# Nanobody mutations at a helical face of an S23 ribosomal protein

A surface that mixes exposed aromatic and aliphatic side chains with charged ones poses a double problem: a binder must cover the nonpolar parts without stranding a charge or polar group away from water. The site examined here, a largely helical face of an S23 ribosomal protein from Bacteroidota, was of this kind. All structures and binding effects came from computation, and none was measured.

Target sequence: MKRFEDLEVYQKAFEFSIKIYKITSSKIFDSNIKNQIQRAVLSIPLNIAEGFELQSNKQFVKFLYISKGSSGEVRSLLRICERLEYLESKNVQELIIESENISKQLSKFINYLKRSEIY

Starting nanobody: QVKLEESGGGLVQAGGSLRLSCAASGSDFDDLSIGWFRQAPGKEREFVADIFFIRGRTYYADSVKGRFTIYRDNYKNTVYLQMNSLKPEDTAVYYCNAMDFRTLDEYWGQGTQVTVSS

Computed backbone of the complex, before any changes:
């Protein structure tokens, strides 16, 4: 039986969300930036899960694009956090790599699913 | 590592039939979405047919609908492409393609030649 919890991209997005929450909650006191990055990162696994439960590959692709967009938002906010010195450059670079890997996996999934929606 | 082994290609007269086989090993077969692409000389590789891992739905390119049938045999870990009413324009190298549900890793076979003569 296939579940969204079995997807490695979901598992990675889930763990990434936990990591971002822990780091930002302990190190960022700018509530606007903290809330925005936390909302964006949580959107990644949640939209994977929501799209998976729909019965249409076309709808699944729609939600995967939302997840991919949210991963880009997280990367932008991480670079802002680095420039504002809320987070150390070494930690930011590691988190950006993680976000980019998730984004690449989402692109692979999207491209695969779109084969069925085209033909 | 998943390995895909295509077979069943060959030379056939127009109007004839062939069945291609793609045997998969090195992963849980139930986790694979398996399909076929083809590439004619001087043309881009194009989609032919697919069995998706979610709900087992099948998809076909418009150019092959009604003539080709894709199906899987879980006991043999093999996906078949039954090609009927073959036309010269079906001449191409046919490639098996798989995606692992869990990892989203993609795999390609080495291809099998199908030649349809007039």
């Amino acid at each position: 039986m296939k579940r969204f919890e079995d997807l490695e991209v979901y598992q990675k997005a889930f763990e990434f969300s936990i990591k971002i929450y822990k780091i930002t909650s302990s190190k960022i006191f700018d509530s606007n930036i903290k809330n925005q990055i936390q909302r964006a990162v949580l959107s990644i696994p949640l939209n994977i899960a929501e799209g998976f439960e729909l019965q249409s590959n076309k709808q699944f692709v729609k939600f995967l694009y939302i997840s991919k967009g949210s991963s880009g938002e997280v990367r932008s906010l991480l670079r802002i956090c680095e420039r504002l010195e809320y987070l150390e450059s070494k930690n930011v670079q590691e988190l950006i790599i993680e976000s980019e890997n998730i984004s690449k996996q989402l692109s692979k999934f999207i491209n695969y699913l779109k084969r069925s929606e085209i033909y | 590592q998943v390995k895909l082994e295509e077979s069943g290609g060959g030379l056939v007269q127009a109007g004839g039939s062939l069945r291609l086989s793609c045997a998969a090993s090195g992963s849980d077969f139930d986790d694979l979405s398996i399909g076929w692409f083809r590439q004619a000389p001087g043309k881009e590789r194009e989609f032919v047919a697919d069995i998706f891992f979610i709900r087992g739905r099948t998809y076909y390119a418009d150019s092959v609908k009604g003539r080709f049938t894709i199906y899987r045999d879980n006991y043999k870990n093999t996906v078949y492409l039954q090609m009927n009413s073959l036309k010269p324009e079906d001449t191409a190298v046919y490639y098996c393609n798989a995606m692992d549900f869990r990892t989203l890793d993609e795999y390609w076979g080495q291809g099998t030649q199908v030649t349809v003569s007039s």

Residues were numbered sequentially along each chain, not by an antibody scheme. Each trial mutated the working design, meaning the best nanobody so far, and was compared with it.

## CDR3 and CDR2 along the helical face

Trial 1 introduced p.Leu104Asn in CDR3, where leucine had packed against target Val9, Gln105 and Phe109 and formed a backbone hydrogen bond to Lys108. The predicted interaction with the target suffered, and the mutation was dropped. Asparagine hydrogen-bonded to Gln105 and lay against Lys108 and Phe109, but no longer reached Val9. The added polar bonding probably did not repay the loss of nonpolar cover.

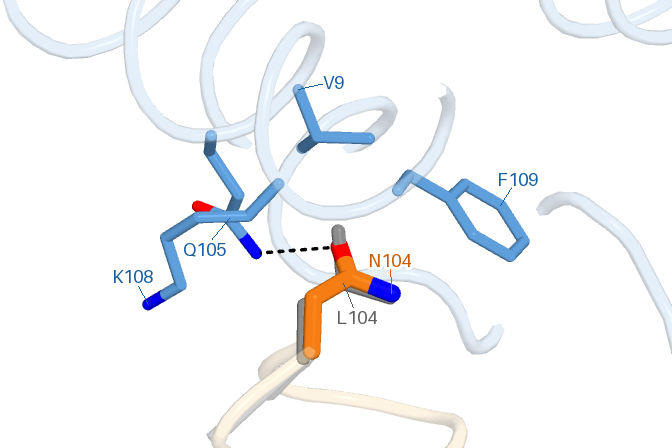
The p.Leu104Asn site, with the old side chain in gray, the new one in orange, and target Val9, Gln105, Lys108 and Phe109 in blue. Here and below, any dashes link polar atoms that lie close in one sampled model; the discussion ignores those that don't recur across predictions.

Trial 2 applied p.Phe52Trp/p.Tyr59Asp in CDR2. Binder Phe52 had contacted target Asn57, Tyr112 and Leu113, and binder Tyr59 had rested on Ser116. According to the prediction, the pair made the binder no better or worse at holding the target, and it was not retained. Tryptophan kept Tyr112 and Leu113, whereas aspartate only grazed Ser116. The larger ring may have offset the lost contacts.

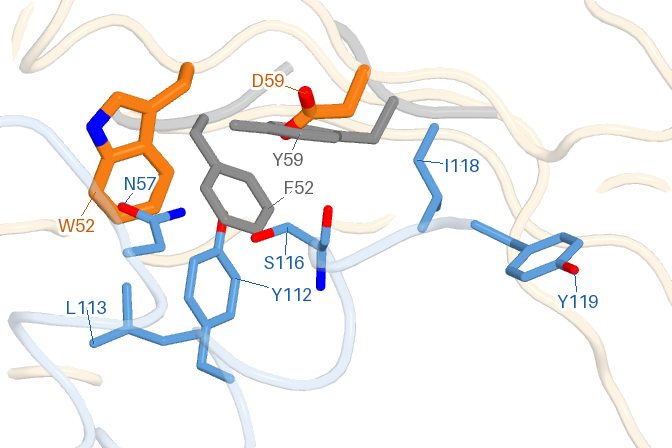
The p.Phe52Trp/p.Tyr59Asp sites with target Asn57, Tyr112, Leu113 and Ser116.

Trial 3 combined p.Arg55Asn/p.Arg102Ile. Binder Arg55 had lain against target Gln55, and binder Arg102 had made a main-chain hydrogen bond with Glu8. With both applied, predicted binding was reduced, so both arginines stayed. The main-chain bond survived, but asparagine scarcely reached Gln55, and binder Asn97 lost its hydrogen bond to target Arg115. Removing positive charge near Glu8 may also have mattered.

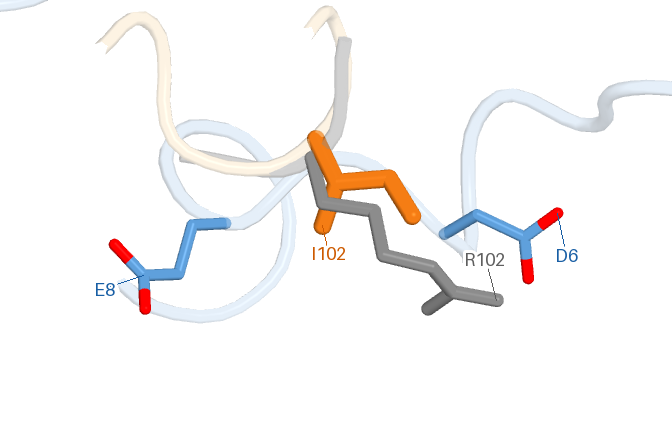
The p.Arg102Ile site with target Asp6 and Glu8.

Trial 4 tested p.Asn97Glu/p.Leu104Phe, replacing the hydrogen-bond partner of target Arg115 and the leucine beside Val9 and Phe109. The modelled interaction suffered severely, and the pair was discarded. No reliable binding arrangement emerged, leaving no new contacts to interpret. Glutamate could in principle have paired with Arg115, and phenylalanine may have been too bulky, but their effects were inseparable.

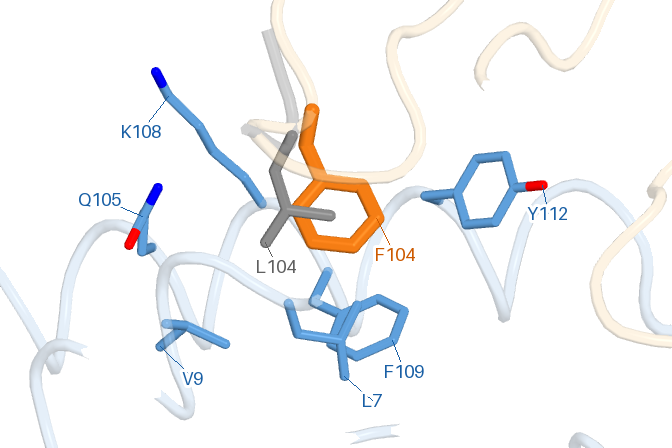
The p.Leu104Phe site with target Val9, Gln105, Lys108 and Phe109.

Trial 5 made p.Ser33Leu/p.Leu104Pro. Ser33, in CDR1, had both touched and hydrogen-bonded to target Tyr112, while Leu104 had covered Val9, Gln105 and Phe109. The prediction made this binder far worse at holding the target, and it was rejected. Its placement was again uncertain. Leucine might have crowded Tyr112, and proline, which restricts the backbone and lacks an amide hydrogen, might have distorted CDR3.

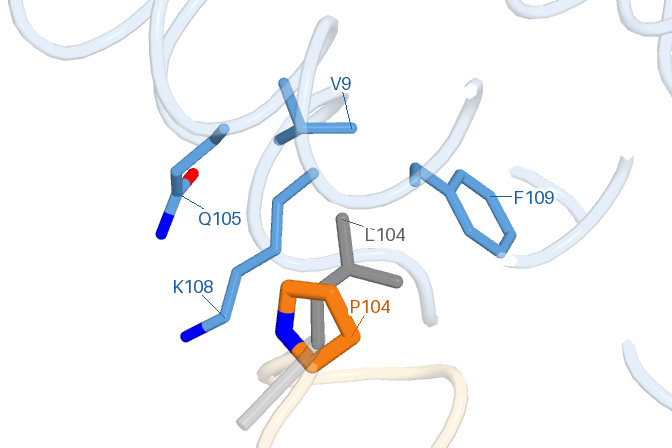
The p.Leu104Pro site with target Val9, Gln105, Lys108 and Phe109.

## CDR3 beside the target's amino terminus

Trial 6 introduced p.Phe101Lys, removing a ring that had packed against target Lys2, Asp6, Leu7 and Phe52. With this mutation, computed binding was greatly reduced, and phenylalanine was kept. Lysine merely brushed target Met1, and the backbone bonds from binder Asp30 to Lys2 and binder Arg102 to Glu8 disappeared. A flexible, charged chain was probably a poor substitute for a ring against Leu7 and Phe52.

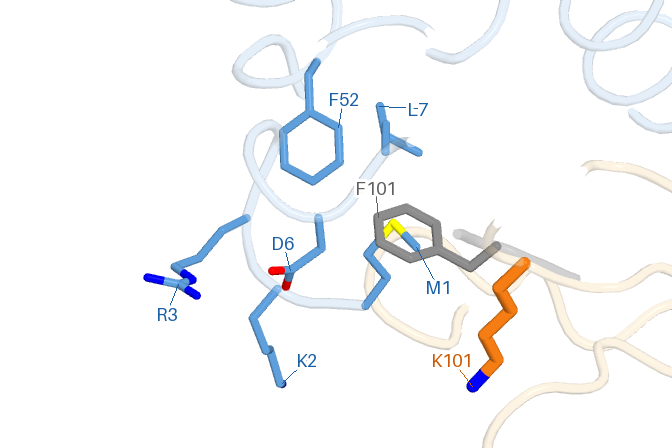
The p.Phe101Lys site with target Met1, Lys2, Asp6, Leu7 and Phe52.

Trial 7 paired p.Phe101Gln/p.Leu104Asn, altering the CDR3 contacts with target Leu7 and Phe52 and with Val9 and Phe109. The predicted interaction suffered heavily, and neither mutation was adopted. The complex could not be modelled with confidence. Because p.Leu104Asn alone had cost less, the glutamine probably added to the damage, consistent with a need for a large nonpolar group at position 101.

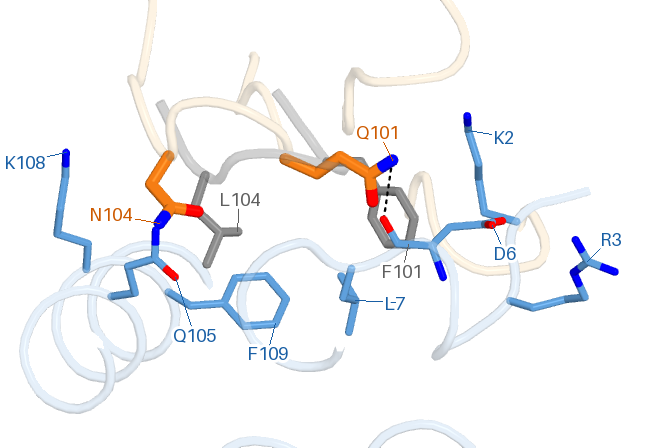
The p.Phe101Gln/p.Leu104Asn sites with target Lys2, Asp6, Leu7, Gln105, Lys108 and Phe109.

## CDR2 and the surface around target Tyr112

Trial 8 applied p.Arg57Val to a CDR2 residue that had no persistent contact with the target. According to the prediction, the binder held the target about as well as before, and the working design was unchanged. Valine made no lasting contact either, which probably explained why such different side chains were interchangeable.

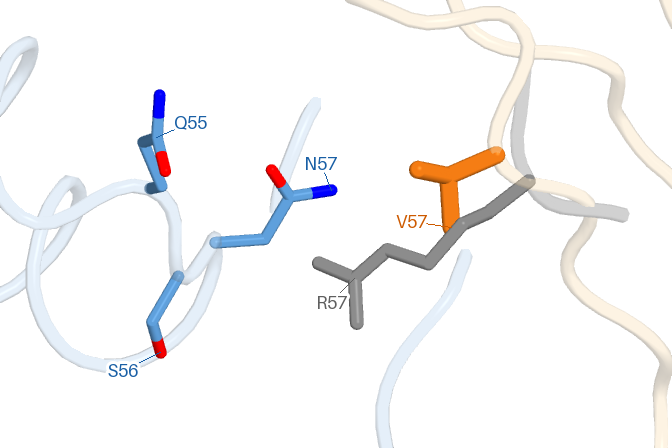
The p.Arg57Val site with target Gln55, Ser56 and Asn57.

Trial 9 combined p.Phe52Tyr/p.Met99Phe. Binder Phe52 had packed against target Asn57, Tyr112 and Leu113, and binder Met99 against Tyr112. With the pair applied, predicted binding was enhanced, and this variant became the working design. Tyrosine preserved the ring contacts and added a hydrogen bond to Asn57, while Phe99 spanned target Phe109 and Tyr112. Both changes plausibly extended an existing fit, outweighing a lost contact between binder Arg55 and target Gln55, but neither was tested alone.

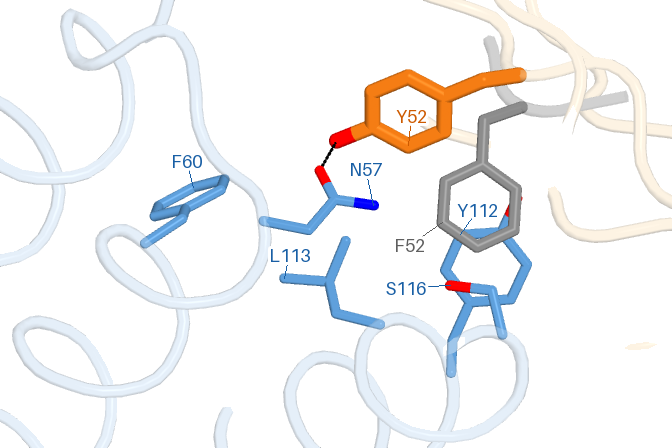
The p.Phe52Tyr site with target Asn57, Phe60, Tyr112 and Leu113.

Trial 10 made p.Ile54Val in CDR2, where isoleucine had leaned on target Phe52. The computed interaction suffered, so isoleucine remained. Valine, shorter by one carbon, had no steady contact with the target, suggesting that this position needed enough nonpolar length to reach the ring.

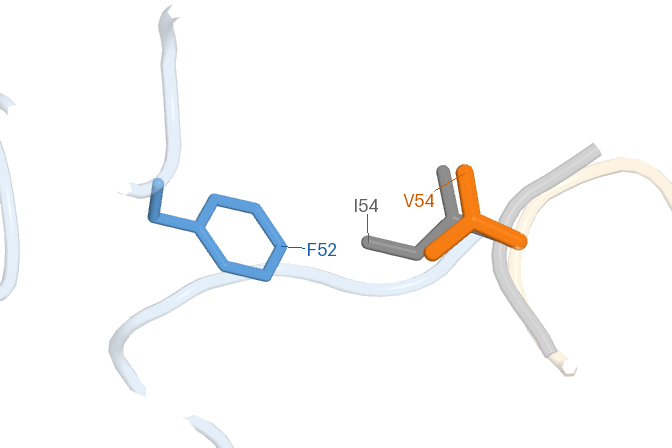
The p.Ile54Val site with target Phe52.

Trial 11 tested p.Ile54Asp/p.Phe99Thr, replacing the binder residues that had covered target Phe52 and the Phe109 and Tyr112 rings, respectively. The prediction made the binder much worse at holding the target, and the pair was set aside. Aspartate only skimmed target Gln55, and threonine retained Tyr112 alone. Binder Phe101 also lost target Phe52, and binder Leu104 lost Val9 and Gln105, so the smaller, polar residues appeared to loosen the neighbouring packing as well.

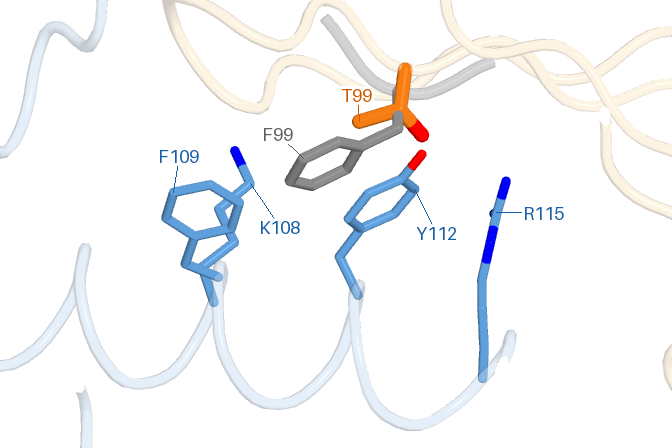
The p.Phe99Thr site with target Lys108, Phe109, Tyr112 and Arg115.

## The loops around target Phe109

Trial 12 introduced p.Phe53Pro/p.Phe101Trp. Binder Phe53 had touched target Phe109, and binder Phe101 had contacted Lys2, Asp6, Leu7 and Phe52. With these mutations, modelled binding was enhanced, and both were carried forward. Tryptophan packed against target Phe52, Phe109, Tyr112 and Leu113, while proline met Met1. Binder Asp30 and Asp31 shifted from target Lys2 to Met1, giving up a salt bridge. Proline may have vacated space that let the larger indole ring reach the nonpolar cluster, although the pair could only be credited jointly.

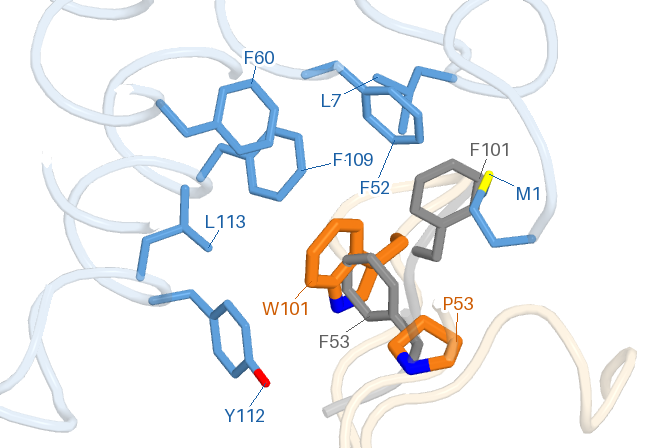
The p.Phe53Pro/p.Phe101Trp sites with target Met1, Leu7, Phe52, Phe60, Phe109, Tyr112 and Leu113.

Trial 13 applied p.Leu104Trp, where leucine now sat among target Val9, Gln105, Lys108 and Phe109. The predicted interaction suffered severely, and leucine was retained. No dependable bound structure was obtained. The indole was probably too large for this space, as phenylalanine may have been in trial 4.

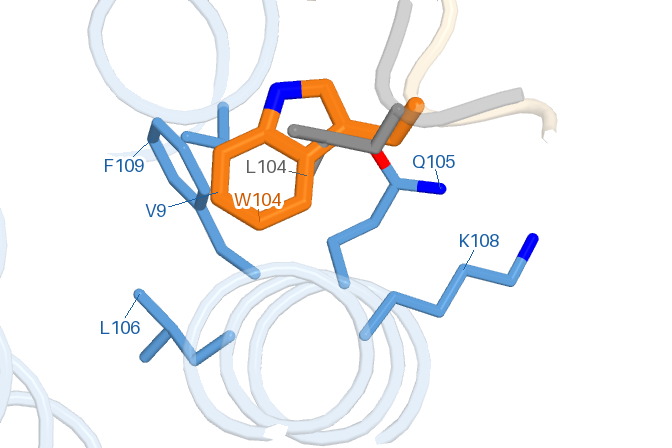
The p.Leu104Trp variant laid onto the working design's pose, with target Val9, Gln105, Lys108 and Phe109.

Trial 14 combined p.Phe99Leu/p.Leu104Ile. Binder Phe99 had contacted target Phe109 and Tyr112, and Leu104 had contacted Val9, Gln105, Lys108 and Phe109. According to the prediction, the pair made the binder far worse at holding the target, and it was not kept. Both replacements touched the same partners, and isoleucine added a backbone hydrogen bond to Lys108, so the contacts did not explain the loss. The missing flat ring or the altered branching may have impaired the fit.

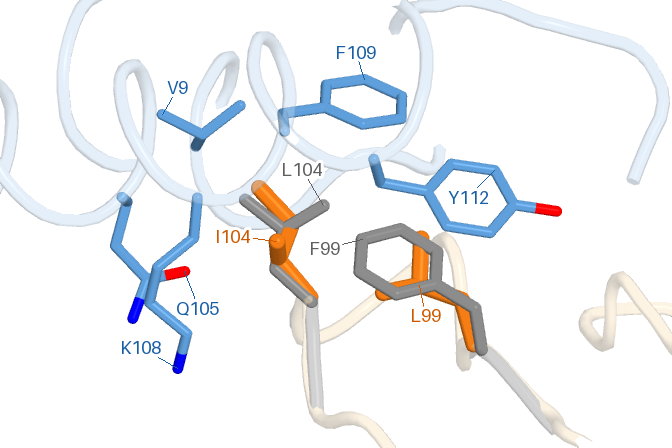
The p.Phe99Leu/p.Leu104Ile sites with target Val9, Gln105, Lys108, Phe109 and Tyr112.

## CDR1 and the adjoining CDR3 edge

Trial 15 made p.Asp30Glu in CDR1, at a residue whose main chain had hydrogen-bonded to that of target Met1. With this mutation, predicted binding was maintained, and aspartate was left in place. Glutamate formed the same bond, as expected for a contact that did not involve the side chain.

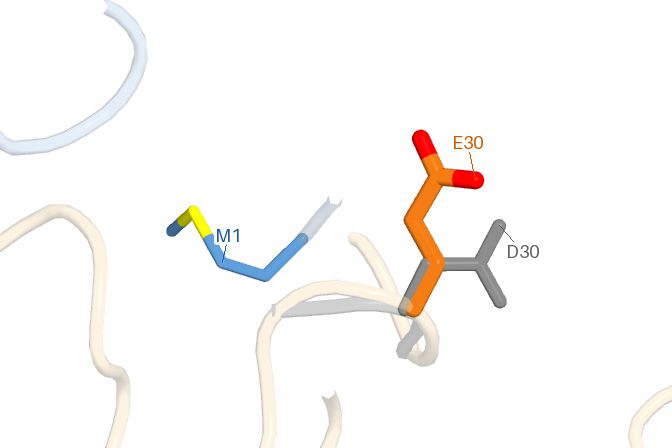
The p.Asp30Glu site with target Met1.

Trial 16 introduced p.Ser33Gly, removing the side chain that had packed against and hydrogen-bonded to target Tyr112. The computed interaction benefited, and the mutation entered the working design. Glycine hardly touched Tyr112, and binder Asp50 also lost its bond to that residue. However, binder Trp101 gained a hydrogen bond to Tyr112, and framework Phe47 packed against target Arg115. The freed space may have let Tyr112 settle more favorably against the tryptophan.

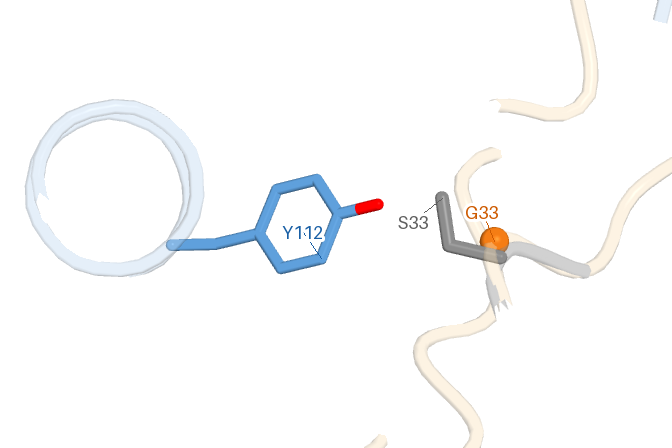
The p.Ser33Gly site with target Tyr112.

Trial 17 tested p.Arg102Tyr, where arginine had lain against target Glu8 and bonded to it through the main chain. The prediction made the binder much worse at holding the target, and arginine was kept. Tyrosine preserved the main-chain bond and packed against target Lys2, Asp6 and Leu7. Binder Asp28 and Asp31 formed salt bridges with Lys2, but binder Asp30, Asp31 and Pro53 all lost Met1. That rearrangement may have been costly, as may the loss of positive charge near Glu8, a change shared with trial 3.

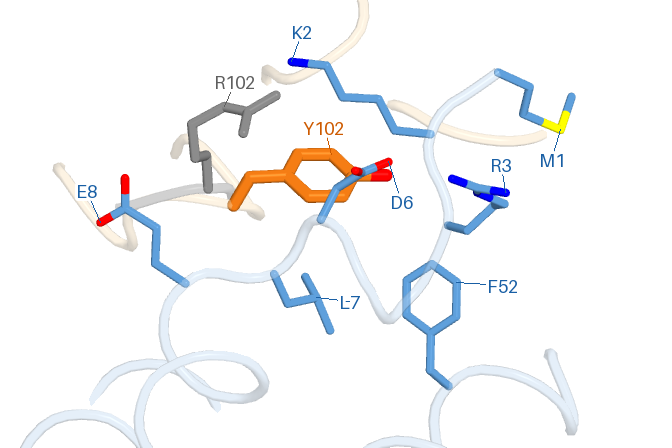
The p.Arg102Tyr site with target Met1, Lys2, Asp6, Leu7 and Glu8.

## The resulting complex

The best design overall was that of trial 16, carrying p.Ser33Gly/p.Phe52Tyr/p.Phe53Pro/p.Met99Phe/p.Phe101Trp. It was predicted to bind far better than the starting nanobody, and its interface was modelled with confidence.

Final nanobody: QVKLEESGGGLVQAGGSLRLSCAASGSDFDDLGIGWFRQAPGKEREFVADIYPIRGRTYYADSVKGRFTIYRDNYKNTVYLQMNSLKPEDTAVYYCNAFDWRTLDEYWGQGTQVTVSS

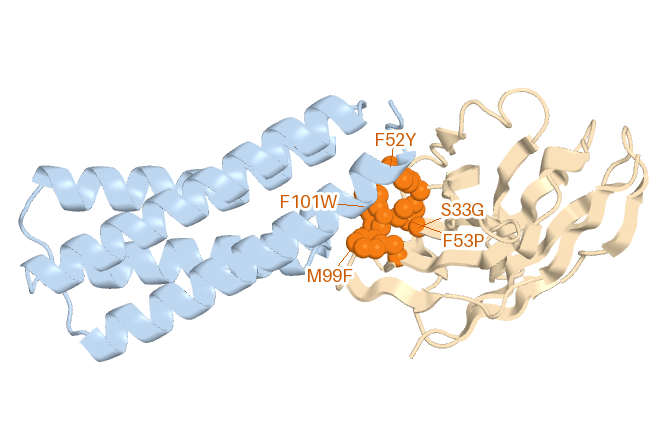
The whole final complex, with the target in pale blue, the binder in pale orange and the side chains that differ from the start as orange spheres.

## What the target required of a binder

The predictions favored aromatic cover of the target's nonpolar cluster. In the final model, binder Trp101 contacted target Met1, Leu7, Phe52, Phe60, Phe109, Tyr112 and Leu113. Binder Phe99 lay against Phe109 and Tyr112, and binder Tyr52 combined ring packing with a hydrogen bond to target Asn57. Small residues, Gly33 and Pro53, accompanied these rings, although only the glycine's benefit was isolated.

Around this core, the predictions favored leucine at binder position 104 against target Val9 and Phe109, isoleucine at 54 against target Phe52, and arginine at 102 beside target Glu8. Binder Asp50, Asn97 and Glu106 supplied acidic or polar partners for target Arg115, though their individual value was not established. Binder positions 30 and 57 tolerated the substitutions tried.

The predictions argued against charged or small polar residues at binder positions 54, 99 and 101, against shortening Ile54, and against replacing Arg102 or Leu104, with some of this evidence coming from paired mutations. Added hydrogen bonds and salt bridges did not by themselves improve predicted binding, and the favored designs were those that kept the nonpolar surface closely covered.